User: The target is cytochrome c6 from Euglena gracilis: GGADVFADNCSTCHVNGGNVISAGKVLSKTAIEEYLDGGYTKEAIEYQVRNGKGPMPAWEGVLSEDEIVAVTDYVYTQAGGAWANVS

The starting binder is a nanobody: DVQLQASGGGSVQAGGSLRLSCVASQNVSDFDSLGWYRQVPGSQRERVALIILDLISYAGSVEGRFTISRDNAKNSIYLQMNNLKPEDSAVYYCRAQDDSSYWGQGTQVTVSS

Structure prediction before any mutation:
């Protein structure tokens, strides 16, 4: 599921919903709303996963469609929940 | 336009080693992300190894056996592949990424048992 996809592919840089590469661009709802084009939406998160940005690699063609959808849903849910207070 | 030229593939027995090279048409230090991916026919490309700024990440199936590196003076990235297994057989692609993504043409690695 989405948690497994995240653990296998994303957690190296986004451990516990943070960002070890770009300080402040963490995966809390508040941070995502501020820095992500399109704000805190599944559509904006999915776009970023597919296309990457700067040091974040694009995952389109590397993860399957099901994996992209699953990890997008996972990040969306965690950002509004468990990661809401990450800074 | 950025060009990536991958080389170093070939046929080797299980347990053997190969070193893949990828030469870029501009400084590899210009990119935020550099990496190697592989693809078996009929499957999606899969991540093998990435350099993201100073952070290096490997797929679990290759960790401890493969080493990614770069040489900024030669505008190159490398993949040292040791203790190769038949399941490592694939076309290997290098990738460089800033706001755009650039792929090499691939180099075939075939590992026979």
């Amino acid at each position: 599921g989405g948690a497994d996809v995240f653990a296998d592919n994303c957690s190296t840089c986004h451990v516990n919903g943070g960002n070890v590469i770009s300080a402040g661009k963490v995966l809390s709802k508040t941070a995502i709303e501020e820095y992500l084009d399109g704000g805190y939406t599944k559509e904006a998160i999915e776009y970023q996963v597919r296309n990457g940005k700067g040091p974040m690699p694009a995952w389109e063609g590397v993860l399957s469609e099901d994996e992209i959808v699953a990890v997008t849903d996972y990040v969306y849910t965690q950002a509004g929940g468990a990661w809401a207070n990450v800074s | 336009d950025v060009q990536l030229q991958a080389s170093g593939g070939g046929s080797v027995q299980a347990g053997g080693s190969l070193r893949l090279s990828c030469v870029a048409s501009q400084n590899v230090s210009d990119f935020d992300s550099l990496g190697w991916y592989r693809q078996v026919p009929g499957s999606q490309r899969e991540r093998v190894a990435l350099i993201i700024l100073d952070l290096i990440s490997y797929a679990g199936s290759v960790e401890g056996r493969f080493t990614i590196s770069r040489d900024n003076a030669k505008n190159s990235i490398y993949l040292q592949m040791n203790n190769l297994k038949p399941e490592d057989s694939a076309v290997y692609y290098c990738r460089a990424q800033d706001d755009s993504s650039y792929w090499g043409q691939g180099t075939q690695v075939t590992v026979s048992s």

How does it sit?

Advisor: The predictions give it no reliable position on the target. Every structure and binding outcome here is computed, and none has been checked by experiment. Numbering runs sequentially along each chain, without an antibody scheme. Substitutions are always in the binder, and each candidate is compared with the template, the best design so far.

User: True or false: Asp32Asn in CDR1 with Gln97Asn in CDR3 changes binding very little.

Advisor: False; predicted binding deteriorates. Neither design has a dependable pose, so contacts cannot say why.

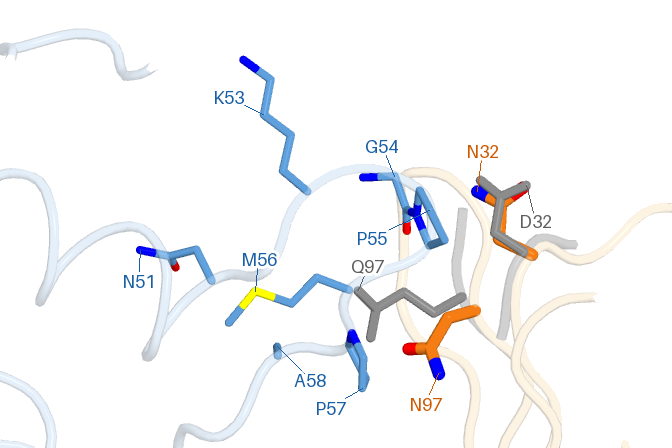
Gln97Asn and Asp32Asn with target Gly54 to Ala58, showing old side chains in gray, new ones in orange and target residues in blue. Here and below, any dashes link polar atoms that lie close in one sampled model; the description keeps to bonds found in a majority of the models.

User: Assess whether Arg95Gln, in CDR3, damages binding.

Advisor: It does; modelled binding suffers. A positive charge is gone, but the candidate's placement is too uncertain to show whether that matters.

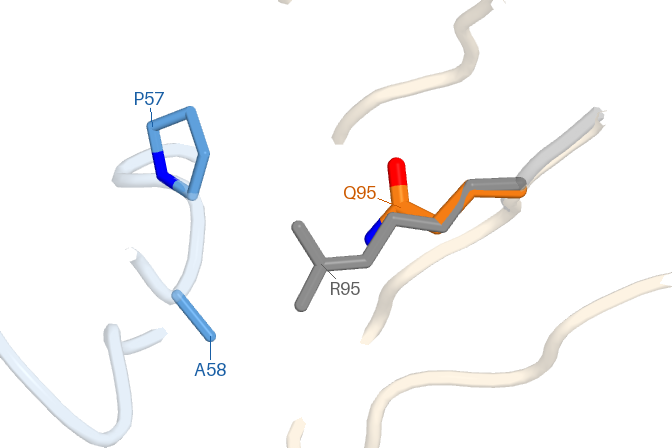
Arg95Gln with target Pro57 and Ala58.

User: Consider Leu53Phe and Leu55Ser in CDR2, with Gln97Val and Asp99His in CDR3. Do they raise, lower or preserve binding?

Advisor: They lower it in the prediction. The pose stays unresolved, and no single substitution can be blamed.

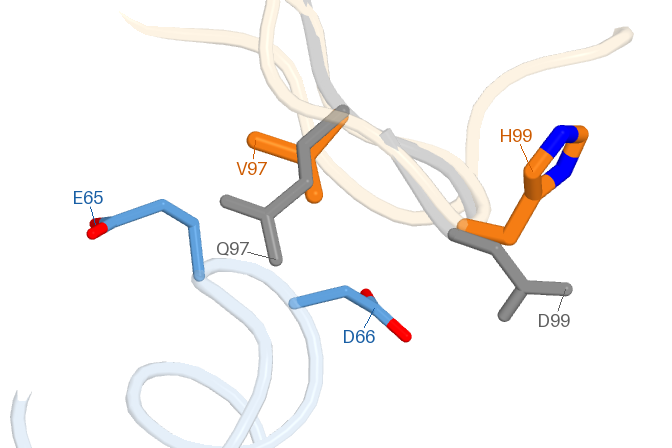
Gln97Val and Asp99His with target Glu65 and Asp66, the old binder laid onto the new pose.

User: True or false: Arg95Phe makes little difference.

Advisor: False; computed binding weakens, again without a settled pose. Both polar and aromatic replacements fare worse, hinting that arginine's charge or reach is useful.

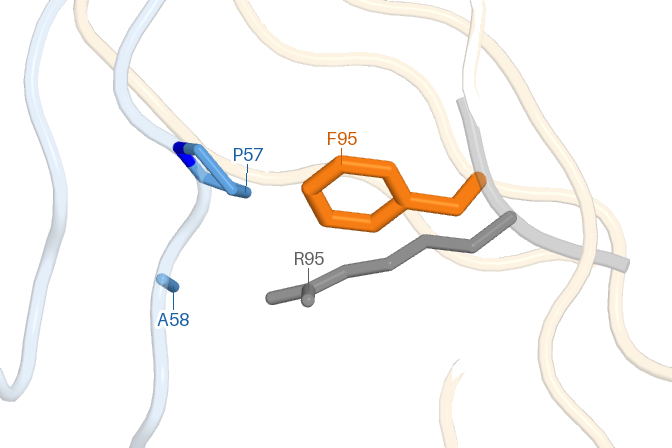
Arg95Phe with target Pro57 and Ala58.

User: Assess whether Leu53Phe alone harms binding.

Advisor: It doesn't; predicted binding is about stable. The larger hydrophobic side chain brings no clear pose, and the starting design remains the template.

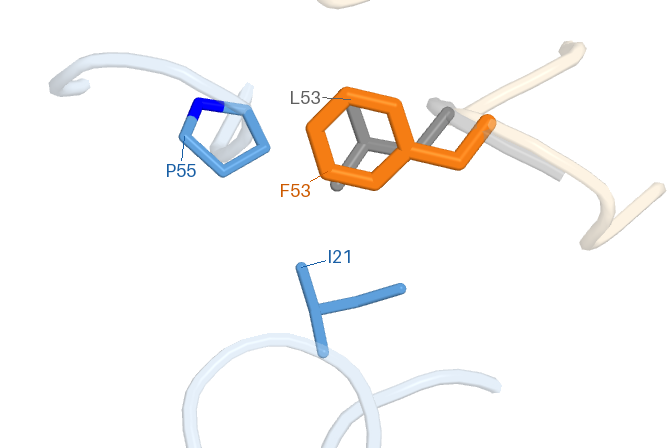
Leu53Phe with target Ile21 and Pro55.

User: Consider Ser33Met in CDR1, with Leu53Ile, Leu55Ile and Gln97Asp. Does binding rise, fall or hold?

Advisor: It is expected to fall. There are still no trustworthy contacts to explain the result.

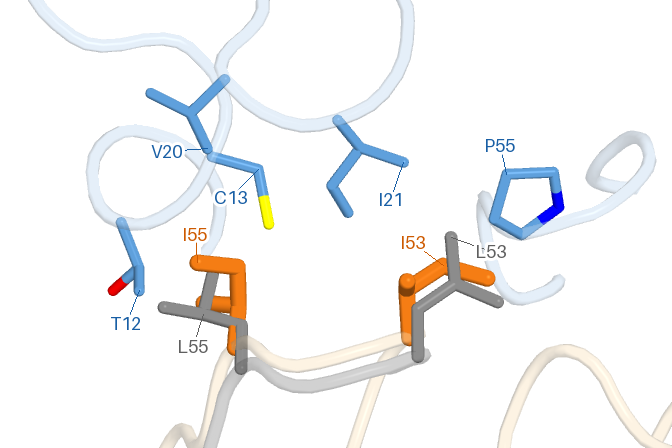
Leu55Ile and Leu53Ile with target Thr12, Cys13, Val20, Ile21 and Pro55.

User: True or false: Gln97Phe with Asp99Ile leaves binding much as it is.

Advisor: False; modelled binding declines, and this greasier CDR3 finds no definite position. Every candidate replacing Gln97 has fared worse, though each carries other substitutions too.

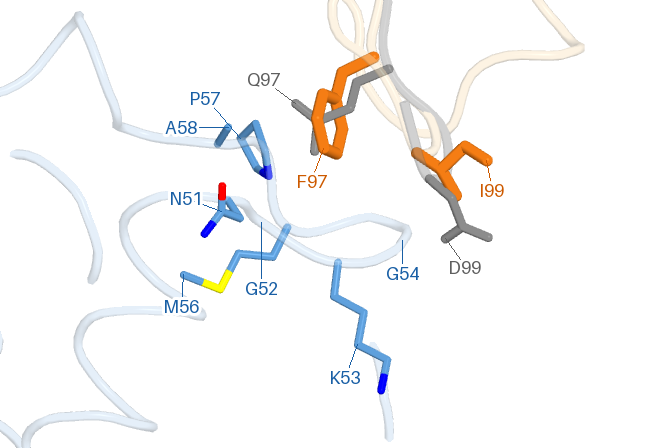
Gln97Phe and Asp99Ile with target Asn51 to Gly54 and Met56 to Ala58.

User: Assess whether Ser33Val in CDR1 with Ile56Phe in CDR2 damages binding.

Advisor: It doesn't; predicted binding improves greatly, and this becomes the template. A credible pose appears, with Val33 resting against target Pro55 and Pro57 and Phe56 just grazing target Thr12. Valine's nonpolar branches suit proline rings, so it plausibly contributes more, although the pair is not separated here.

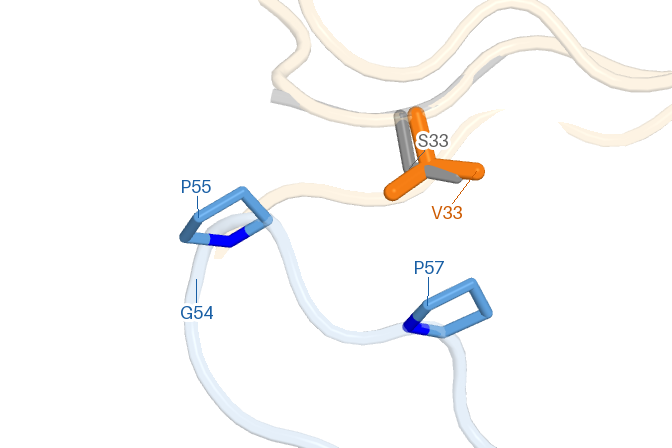
Ser33Val with target Gly54, Pro55 and Pro57.

User: Consider Leu53Ile alone, where leucine lies against target Pro55. Does it raise, lower or preserve binding?

Advisor: It raises computed binding and is carried forward. Ile53 keeps that contact, while binder Leu55 gains one with target Cys13. Branching closer to the backbone may seat CDR2 more snugly.

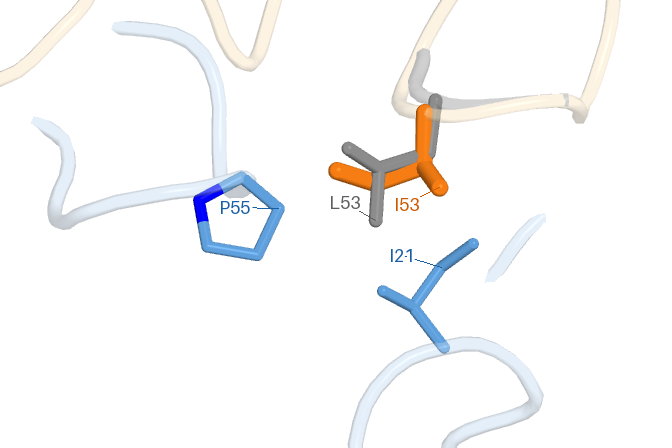
Leu53Ile with target Ile21 and Pro55.

User: Next come Asp32Asn, Leu50Met, Ile52Thr and Ile53Ser. On the target, Asp32 touches Gly54 and Pro55, Leu50 touches Pro57, Ile52 touches Ile21 and both prolines, and Ile53 touches Pro55. True or false: binding barely changes.

Advisor: False; predicted binding deteriorates. Asn32 keeps only target Gly54, Thr52 trades its packing for a hydrogen bond to the target's Pro55 backbone, and Ser53 merely brushes target Ile21 and Pro55. Met50 adds target Trp59, and binder Trp103 reaches target Val62. However, binder Arg47 and Gln97 lose hydrogen bonds to target Asn9 and Gly54 respectively, and binder Ser57 leaves target Thr12. Putting polar groups against a nonpolar patch is a likely cost, though no substitution is isolated.

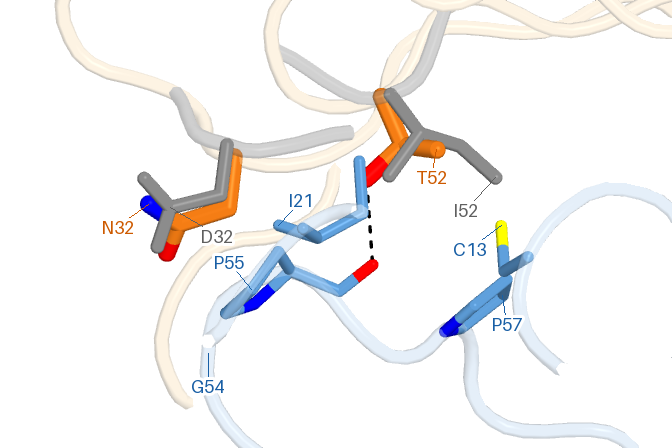
Ile52Thr and Asp32Asn with target Cys13, Ile21, Gly54, Pro55 and Pro57.

User: Binder Phe56 grazes target Thr12, and binder Ser57 sits against it. Assess whether Phe56Tyr with Ser57Arg damages binding.

Advisor: It does; modelled binding suffers badly, and the pose becomes unreliable. The long arginine may crowd the helix carrying Thr12, but tyrosine's added hydroxyl could also be responsible.

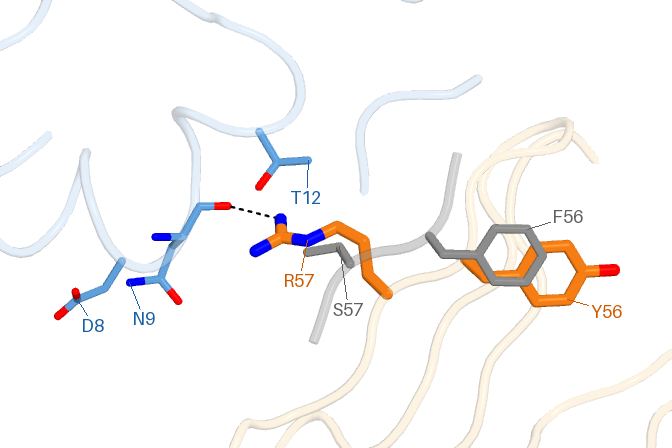
Ser57Arg and Phe56Tyr with target Asp8, Asn9 and Thr12.

User: Consider Asp32Gly, Leu50Phe, Ser57Gly and Asp98Gly. The first three old residues meet target Gly54 and Pro55, Pro57, and Thr12 respectively, while Asp98 skims target Gly54. Does binding rise, fall or hold?

Advisor: It falls sharply in the prediction, leaving no dependable pose. The glycines remove side chains and may loosen the loops, while phenylalanine may be too bulky beside target Pro57.

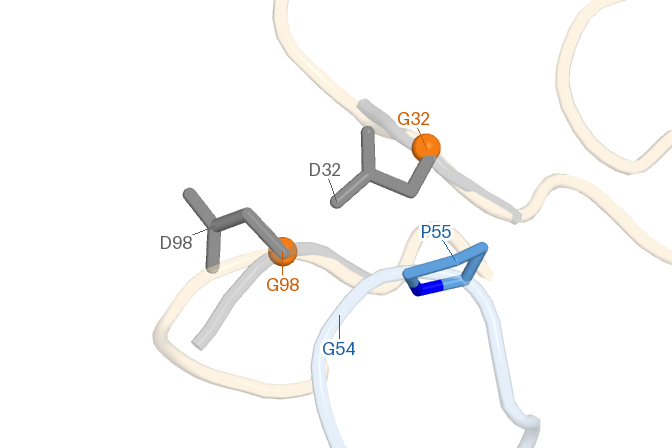
Asp32Gly and Asp98Gly with target Gly54 and Pro55, the variant laid onto the earlier design's pose.

User: Ser100, in CDR3, has no lasting contact with the target. True or false: Ser100Gly changes binding very little.

Advisor: True, as computed. Glycine makes no steady contact either, which probably explains the indifference. The template keeps serine.

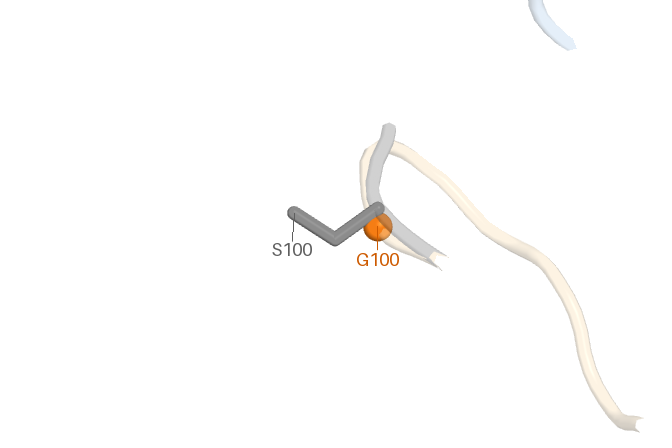
Ser100Gly, with no target residue close enough to be drawn.

User: Assess whether Ser57Asp, where serine rests on target Thr12, harms binding.

Advisor: It doesn't; predicted binding improves, and Asp57 joins the template. It keeps the packing and adds a hydrogen bond to Thr12, a good partner for a carboxylate. That bond seems to outweigh framework Gln44 losing its packing against target Leu63 and Ser64.

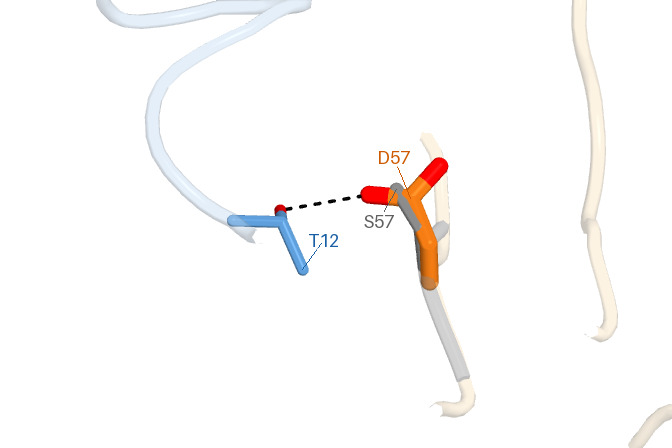
Ser57Asp with target Thr12.

User: Consider Val33Ala with Asp57Ser. Valine covers both target prolines, and aspartate hydrogen-bonds to target Thr12. Do they raise, lower or preserve binding?

Advisor: They lower modelled binding greatly. Ala33 scarcely reaches target Pro55 and loses Pro57, while Ser57 touches Thr12 without the bond. New contacts from binder Gln44 to target Ser64 and binder Ile53 to target Ile21 do not compensate. The drop exceeds the earlier gain from aspartate, suggesting that valine's bulk matters too.

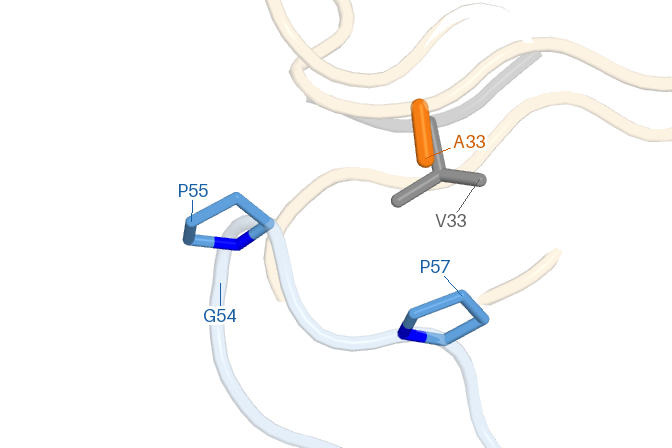
Val33Ala with target Gly54, Pro55 and Pro57.

User: Now take Asp30Ser, Ile52Val, Asp98Thr and Ser100Gly. Ile52 contacts target Ile21 and both prolines, Asp98 skims target Gly54, and the other two have no steady partner. True or false: binding changes very little.

Advisor: False; predicted binding improves, and all four are kept. Val52 holds target Ile21 and Pro55 but gives up Pro57, Thr98 still only skims target Gly54, and Ser30 and Gly100 make no steady contact. These contacts don't explain the gain. Shedding two negative charges near an acidic target might help, but no single substitution earns the credit.

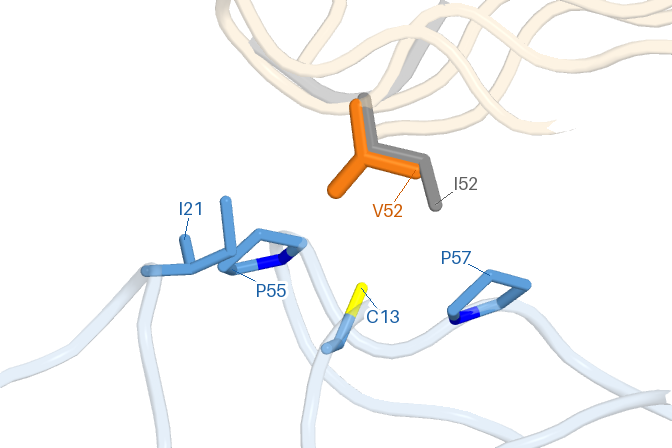
Ile52Val with target Cys13, Ile21, Pro55 and Pro57.

User: Which design is best overall?

Advisor: That last candidate, which has a confidently modelled interface and is predicted to bind far better than the start. It carries Asp30Ser, Ser33Val, Ile52Val, Leu53Ile, Ile56Phe, Ser57Asp, Asp98Thr and Ser100Gly.

Its sequence is: DVQLQASGGGSVQAGGSLRLSCVASQNVSSFDVLGWYRQVPGSQRERVALIVIDLFDYAGSVEGRFTISRDNAKNSIYLQMNNLKPEDSAVYYCRAQTDGSYWGQGTQVTVSS

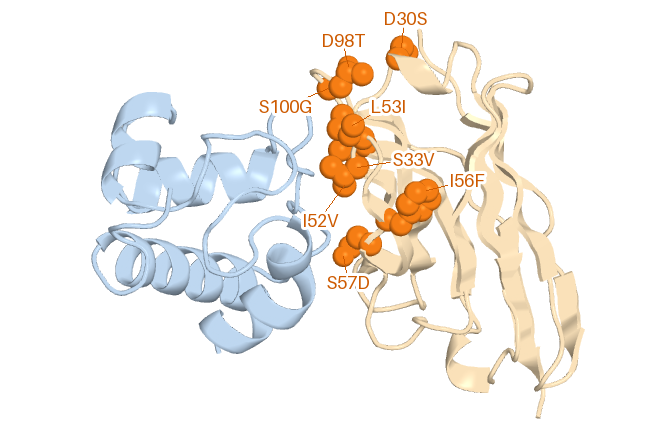
The whole final complex, with the target pale blue, the binder pale orange and side chains that differ from the start as orange spheres.

User: What does this target want from a binder?

Advisor: The predictions favor compact, branched hydrophobic side chains over the target's Pro55, Pro57 and Ile21, supplied by binder Val33, Leu50, Val52 and Ile53. Binder Leu55 extends that cover to target Thr12 and Cys13, and binder Asp32 lies against target Gly54 and Pro55.

Around this patch they favor hydrogen-bonding side chains. Binder Asp57 pairs with target Thr12, Gln97 bonds to the target backbone at Gly54, Met56 and Ala58, and Arg95 to the backbone at Ala58. The framework contributes too: Arg47 bonds to target Asn9 and the Asp8 backbone, Gln44 bonds to the target backbone from Gly61 to Leu63, and Tyr37 rests on target Val62.

They disfavor replacing Arg95. Judging from combined substitutions, they also disfavor replacing Gln97, shrinking Val33, making binder positions 52 and 53 polar, pairing Tyr56 with Arg57, and putting several glycines into the contacting loops.